Ranking minibinder variants against a Brassica TF-B3 domain-containing protein

The starting design is a helical minibinder of 77 residues that rests its second and third helices mainly against loops of its target, a TF-B3 domain-containing protein from Brassica.

Target sequence, possibly one domain of the protein: MAGTDLYPDAPFDPKSERNIFITLTESEIGLSNTITMSKELLEANVFIYLPSKDVTGLIQHNEAILMDVFDYDTKITTTHIIRKDGDKDFKFHGWNTVLQGKHFRTDDTIVFWWDVFHLRLNFKQFMFSFV

Starting design: MTARELFEKGQRTLAEARRTESAELMDRAVLLTFAARVKARNEGLPVELSDFYLNSGVRLLREYRRLVARLRRRARQ

Co-folded model of the target and the binder:
């Protein structure tokens, strides 16, 4: 959809301290249909951009929200339910829609970063590289 | 910079962006306003104030979208 997006691009910045790196487990590339993010990483890098009552609902009342994820490799946006799982983690549900047509292996790394202009998470497969 | 200083700089940048119809300056005003929200949370300021900065940023995104759309229409003429 080039030329129809009215907001600036927010490309991956490998030097950003706000990047969330996740190393995929076997279940996360398979049947679980979820990925897990730590509450600490979400609070520091995502929830700080959300309305305070949404964060309270997520943390204190086990409420769920919808979170858009933009796949920088495919340019497709998917929407995921986010809910607390235990005291220290959150799960993104419906993750298999992102996995379609991709060849992830256990221990592959993916990266997320918040996009203030689109109010969403951006996602990219993180290839082995140097800083 | 404190949260207040970031917000005030965002407001000055916004005023200039409006005057010059500059998408670049509007971009900066958006970033400064969200930075003020983040800084307010890190400084432990009242939730009402930090959410005010957040809501200000969200409203500014709407204005930014309108500006970019207007500039693109002019470029097609």
């Amino acid at each position: 959809m080039a030329g129809t997006d009215l907001y600036p691009d927010a490309p991956f910045d490998p030097k950003s301290e706000r990047n969330i790196f996740i190393t995929l487990t076997e279940s996360e590339i398979g049947l679980s249909n979820t990925i897990t993010m730590s509450k600490e990483l979400l609070e520091a890098n995502v929830f700080i951009y959300l309305p305070s009552k949404d964060v309270t609902g997520l943390i204190q009342h086990n409420e769920a929200i919808l979170m858009d994820v933009f796949d920088y490799d495919t340019k497709i946006t998917t929407t995921h339910i986010i809910r607390k799982d235990g005291d220290k983690d959150f799960k993104f549900h419906g993750w298999n829609t992102v996995l379609q047509g991709k060849h992830f292996r256990t221990d592959d790394t993916i990266v997320f970063w918040w996009d203030v202009f689109h109010l969403r998470l951006n996602f990219k497969q993180f290839m082995f590289s140097f800083v | 910079m404190t949260a207040r200083e970031l917000f005030e700089k965002g407001q000055r940048t916004l005023a200039e962006a409006r005057r010059t119809e500059s998408a670049e300056l509007m971009d900066r005003a958006v970033l400064l306003t969200f930075a003020a929200r983040v800084k307010a949370r890190n400084e432990g300021l009242p939730v009402e104030l930090s959410d005010f900065y957040l809501n200000s940023g969200v409203r500014l995104l709407r204005e930014y979208r309108r500006l970019v759309a207007r500039l693109r229409r002019r470029a097609r003429q």

On binder helix 2, D27, V30 and L31 gather around target F117, and F34 meets target V116. Binder R37 hydrogen-bonds to the backbone of target I48 and L50, while V38 and R41 lean on I48. On helix 3, D51 hydrogen-bonds to target S52, L54 covers target L50 and P51, and L61 touches target Y7, F117 and L119. The rest of that helix follows the target's N-terminal stretch.

All structures and outcomes here are computed, and none has been confirmed by experiment. Mutations are always in the binder.

1. Would D51->P with L61->H be a step backward? D51 hydrogen-bonds to the side chain and backbone of target S52, and L61 lies against target Y7, F117 and L119. Prediction: Yes, binding worsens greatly. The candidate cannot be placed reliably on the target, so its contacts are unknown. Proline cannot keep aspartate's side-chain bonds, and histidine brings polarity to a greasy patch, so either may be responsible.

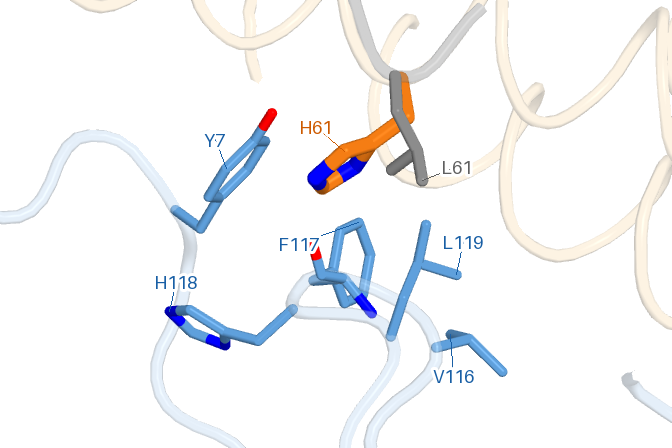
L61->H laid onto the earlier design's pose, with the old side chain gray, the new one orange, and target Y7, F117, L119 and their neighbours blue. Dashes in these pictures mark polar contacts in a single prediction; only those that persist from model to model count as bonds in the text.

2. Does D27->R, at a position touching target F117, weaken or strengthen the binder's grip? Prediction: It strengthens it, and the mutation is carried forward. R27 reaches target P8 as well as F117. Along helix 3, binder R65 gains a hydrogen bond to the F117 backbone, and contacts with the target's N-terminal stretch rearrange. Arginine's long chain probably covers these nonpolar rings better than a short carboxylate does.

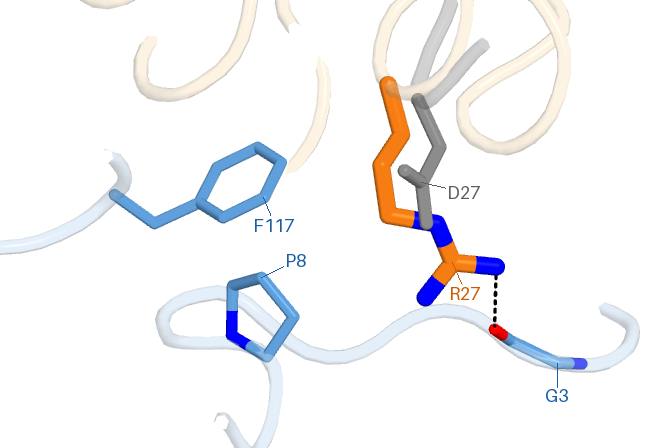
D27->R with target G3, P8 and F117.

3. Is V30->A with Y64->L a downgrade from the best design so far? Both old residues touch target F117, and Y64 also meets target P8. Prediction: Yes, a downgrade. A30 only grazes F117, L64 lies against target Y7 instead, and binder R37 loses its bond to the target I48 backbone. Both mutations take cover away from F117, which plausibly explains the loss.

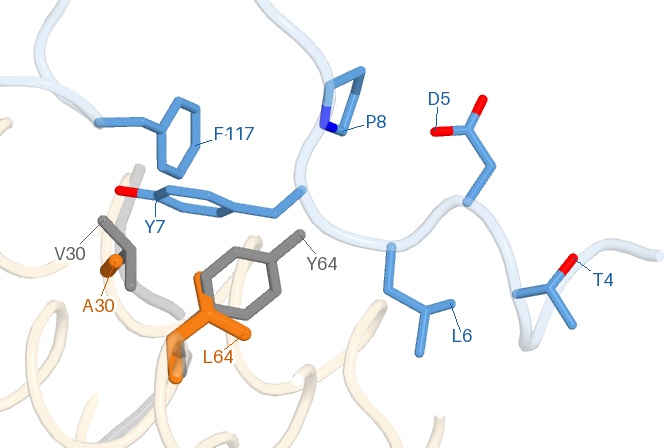
Y64->L and V30->A with target residues including Y7, P8 and F117.

4. Is there any binding benefit from R41->Y with N42->R? R41 rests on target I48, which N42 only brushes. Prediction: Yes, a large benefit, and both mutations are kept. Y41 stays on I48, while R42 settles against it and hydrogen-bonds to the backbone of target A44, despite the nearby positive charge of target R18. Better enclosure of I48 and the added bond may outweigh that repulsion, though the share of each mutation is unknown.

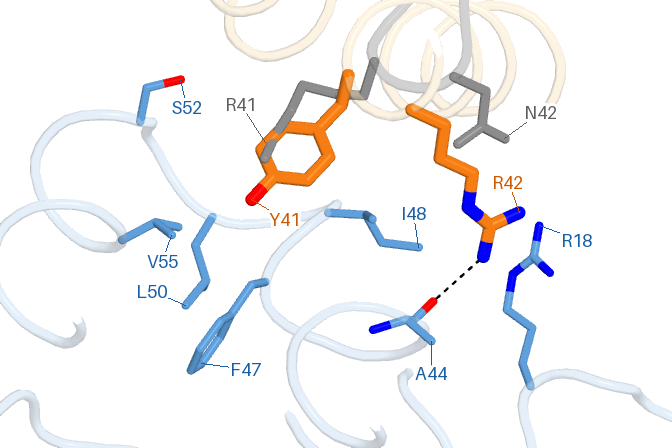
R41->Y and N42->R with target residues including R18, A44 and I48.

5. Would R37->F set the binder back? R37 hydrogen-bonds to the backbone of target I48 and L50. Prediction: Yes, a long way back. No dependable bound arrangement emerges. Phenylalanine's ring cannot donate hydrogen bonds to backbone carbonyls, so this lone mutation suggests that R37 anchors the binder to the loop.

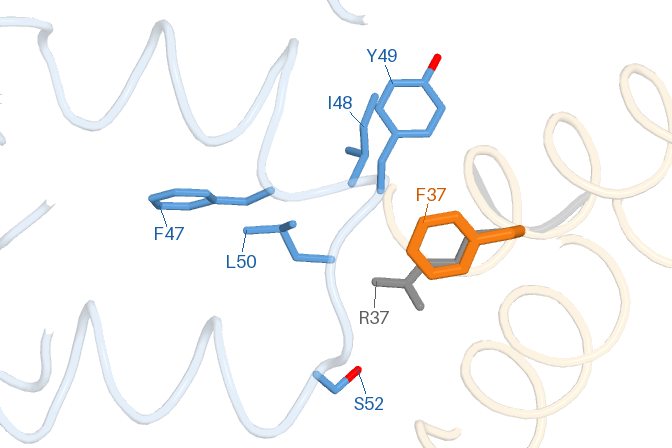
R37->F laid onto the earlier design's pose, with target F47, I48, Y49, L50 and S52.

6. Does V30->S with R42->K loosen or tighten the hold on the target? V30 touches target F117, while R42 bonds to the target A44 backbone and lies along I48. Prediction: It loosens it. S30 scarcely reaches F117, and K42 remains near target R18 without the A44 bond or the I48 contact. Lysine seems to keep arginine's electrostatic cost without its compensations, although the small polar serine may also contribute.

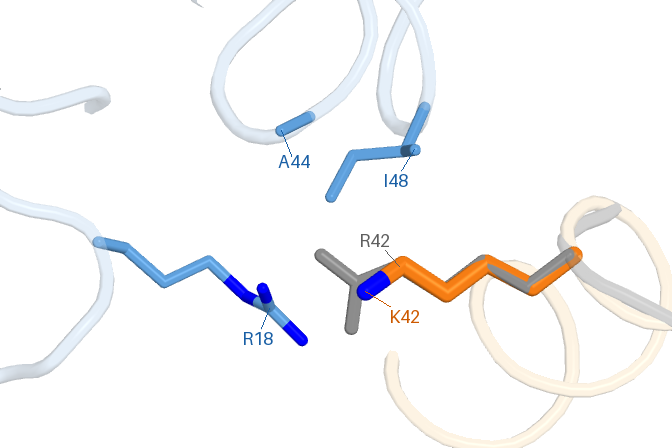
R42->K with target R18, A44 and I48.

7. Should L54->W with Y64->V count as a downgrade from the best design so far? L54 sits against target Y49, L50 and P51, and Y64 against target F117. Prediction: Yes, it ranks lower. W54 keeps L50 and P51 and hydrogen-bonds to the Y49 backbone, but binder F34 loses touch with Y49. V64 trades F117 for target Y7. The bulky indole may disturb nearby packing, or the loss may come from uncovering F117.

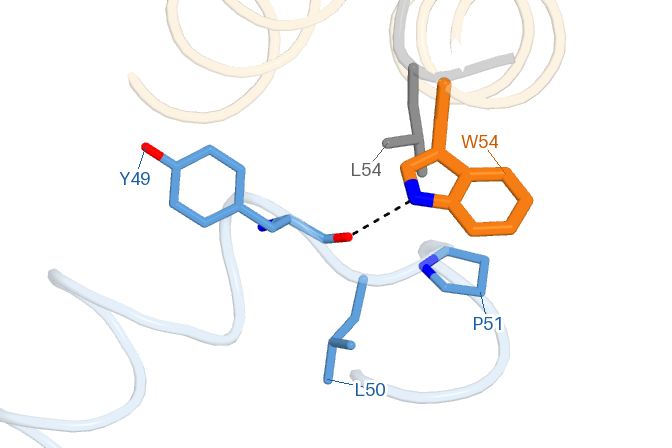
L54->W with target Y49, L50 and P51.

8. Does binding gain anything from R37->V with R42->D? Both arginines bond to the target backbone, R37 at I48 and L50, and R42 at A44, close to target R18. Prediction: Nothing, the pair is a severe liability. V37 hardly reaches I48, and D42 forms a salt bridge with R18. Turning repulsion into attraction apparently cannot make up for the lost backbone bonds.

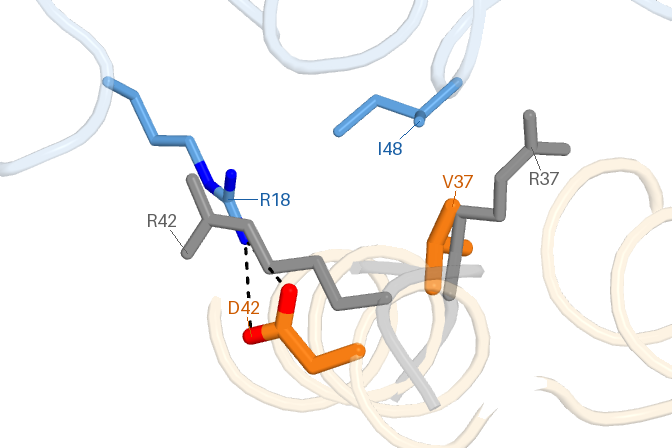
R42->D and R37->V with target R18 and I48, the old binder laid onto the new pose.

9. Would V38->L with R65->K be a step backward? V38 nestles against target I48 and Y49, and R65 bonds to the target F117 backbone. Prediction: Yes, binding worsens sharply. L38 retains I48 but loses Y49, while K65 preserves the backbone bond. Leucine may fit this spot less well than valine, but such modest contact changes do not explain the size of the drop.

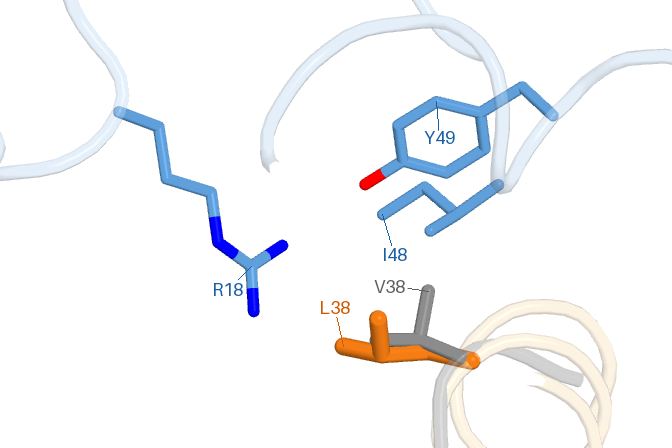
V38->L with target R18, I48 and Y49.

10. Is the grip weaker or stronger with R42->I and R65->M? R42 touches target I48 and bonds to the A44 backbone, and R65 bonds to the target F117 backbone. Prediction: Much weaker. I42 makes only glancing contact with target R18 and I48, and M65 rests on target Y7. Binder F34 and L54 also lose target Y49. Neither new side chain can donate a hydrogen bond, which probably loosens the attachment of both helices.

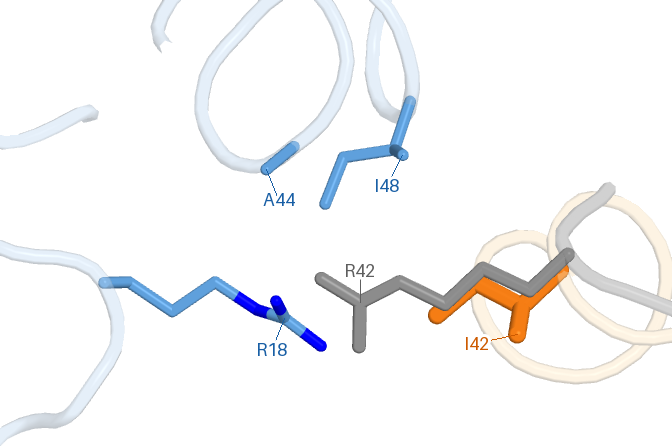
R42->I with target R18, A44 and I48.

11. Is the candidate with L31->R and L61->A a downgrade from the best design so far? Both leucines touch target F117, and L61 also meets target L119. Prediction: No, an upgrade, and both mutations are carried forward. R31 and A61 each keep contact with F117, while binder V58 now meets L119 and binder R65 meets target H118. One possible reason is that the smaller residue at 61 lets helix 3 settle closer to this loop.

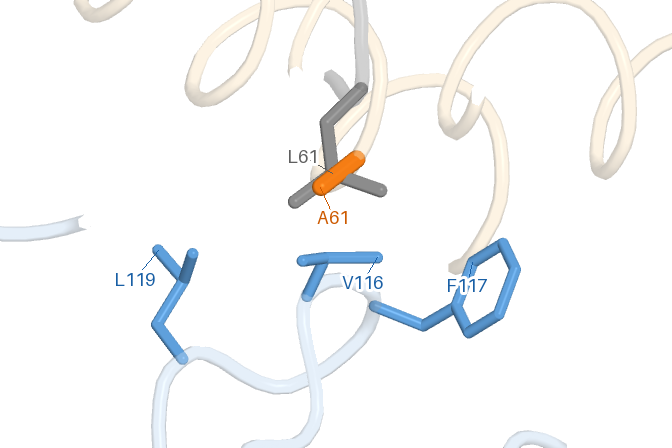
L61->A with target V116, F117 and L119.

12. Any binding benefit from F34->Y with D51->N? F34 touches target Y49 and V116, and D51 bonds to the side chain and backbone of target S52. Prediction: None, the pair is a major liability. Y34 keeps its neighbours and adds a hydrogen bond to the V116 backbone. N51 holds only the S52 side chain, and binder L54 loses target L50. Asparagine may accept a backbone hydrogen bond less well than aspartate, or the added hydroxyl may shift the fit.

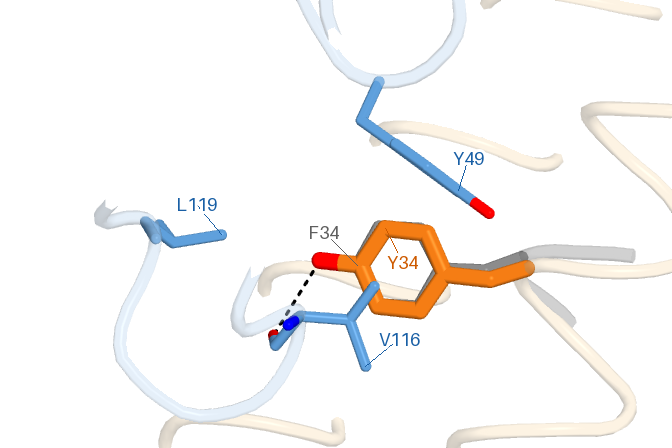
F34->Y with target Y49, V116 and L119.

13. Would T2->S with R31->L move the binder backward? T2 lies in a loop with no lasting target contact, and R31 rests on target F117. Prediction: No, it is more like standing still, and neither mutation is kept. S2 also lacks a lasting contact, and L31 touches F117 as arginine does. Since restoring leucine changes little, the gain in candidate 11 probably comes mostly from A61.

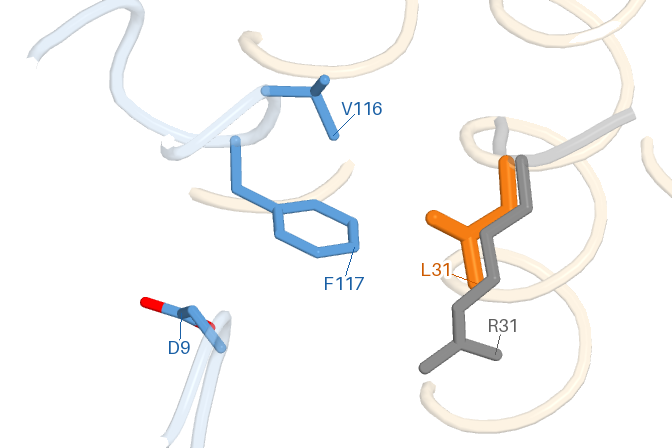
R31->L with target D9, V116 and F117.

14. Does D51->M with R65->M weaken or strengthen the grip? D51 bonds to target S52, while R65 bonds to the target F117 backbone and leans on H118. Prediction: It weakens it greatly. M51 touches target P51 and M65 stays against H118, but the hydrogen bonds at both positions vanish, and binder L54 loses target L50. Nonpolar contact appears to be a poor substitute at one or both sites.

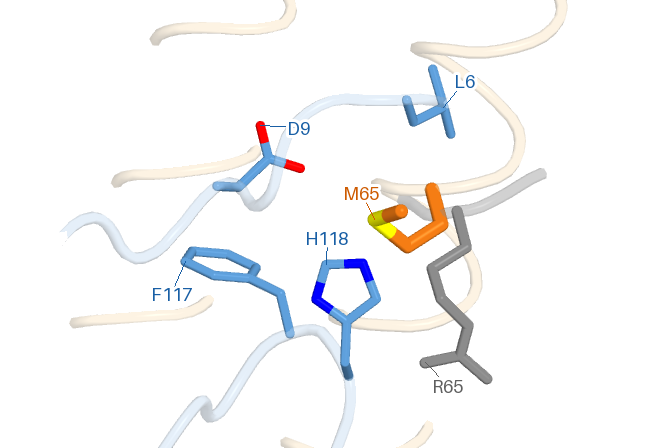
R65->M with target L6, D9, F117 and H118.

15. Should R37->E with L54->M be considered a downgrade? R37 bonds to the backbone of target I48 and L50, and L54 covers target Y49, L50 and P51. Prediction: Yes, a steep downgrade. The binder's placement is too uncertain to read contacts from it. Glutamate would face backbone carbonyls with a negative charge and no donor, which fits the other losses at position 37, though M54 may contribute.

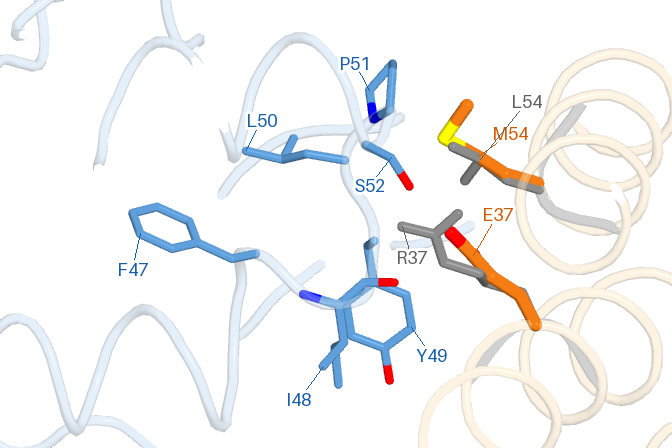
R37->E and L54->M laid onto the earlier design's pose, with target F47 through S52.

16. Is there any benefit to binding from A61->D with Y64->M? Both old residues touch target F117, and Y64 by now also lies against target D9 and hydrogen-bonds to it. Prediction: None, the pair is a heavy liability. No trustworthy bound position results. Aspartate would put a charge beside a hydrophobic ring, and methionine lacks the hydroxyl to bond with D9, so either could be the cause.

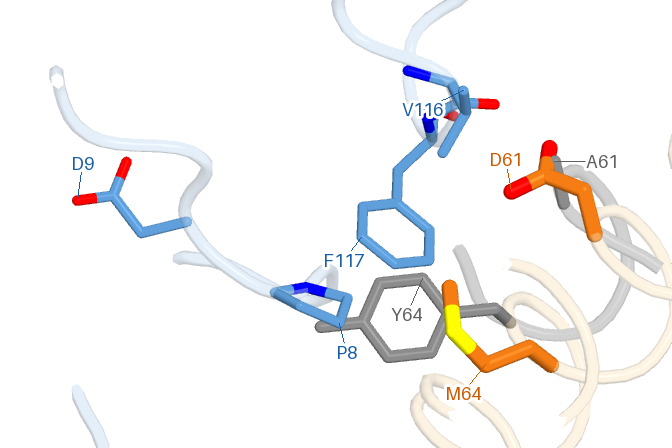
Y64->M and A61->D laid onto the target residues P8, D9, V116 and F117.

The best design overall is candidate 11, which carries D27->R, L31->R, R41->Y, N42->R and L61->A. Its interface is modelled with confidence, and it is predicted to bind far better than the starting design.

Final sequence: MTARELFEKGQRTLAEARRTESAELMRRAVRLTFAARVKAYREGLPVELSDFYLNSGVRLAREYRRLVARLRRRARQ

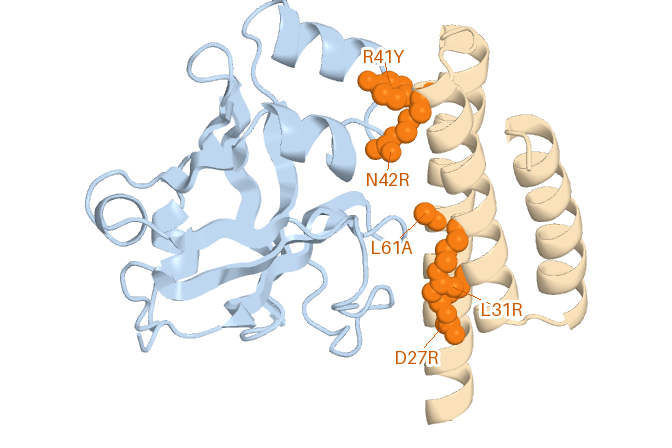
The whole final complex, with the target pale blue, the binder pale orange and the side chains that differ from the start as orange spheres.

The predictions favor a binder that hydrogen-bonds to the target's exposed backbone while covering the hydrophobic patches around target I48 and F117. The clearest case is arginine at binder position 37, which bonds to target I48 and L50: every candidate that replaces it fares far worse. Also favored are aspartate at 51 for target S52, arginine at 42 for target A44, and arginine at 65 for the target F117 backbone, although the evidence for these comes from paired mutations.

Over target I48 through P51, the favored packing residues are binder F34, V38, Y41 and L54. Around target F117, the predictions prefer a long arginine at 27, valine at 30, a small alanine at 61 and tyrosine at 64, while position 31 accepts either leucine or arginine.

They argue against trading backbone-binding side chains for nonpolar ones, shrinking positions 30 and 64, and probably placing polar residues at 61. Conservative swaps are not automatically safe, and a new salt bridge or hydrogen bond does not rescue these candidates when established contacts are lost alongside it.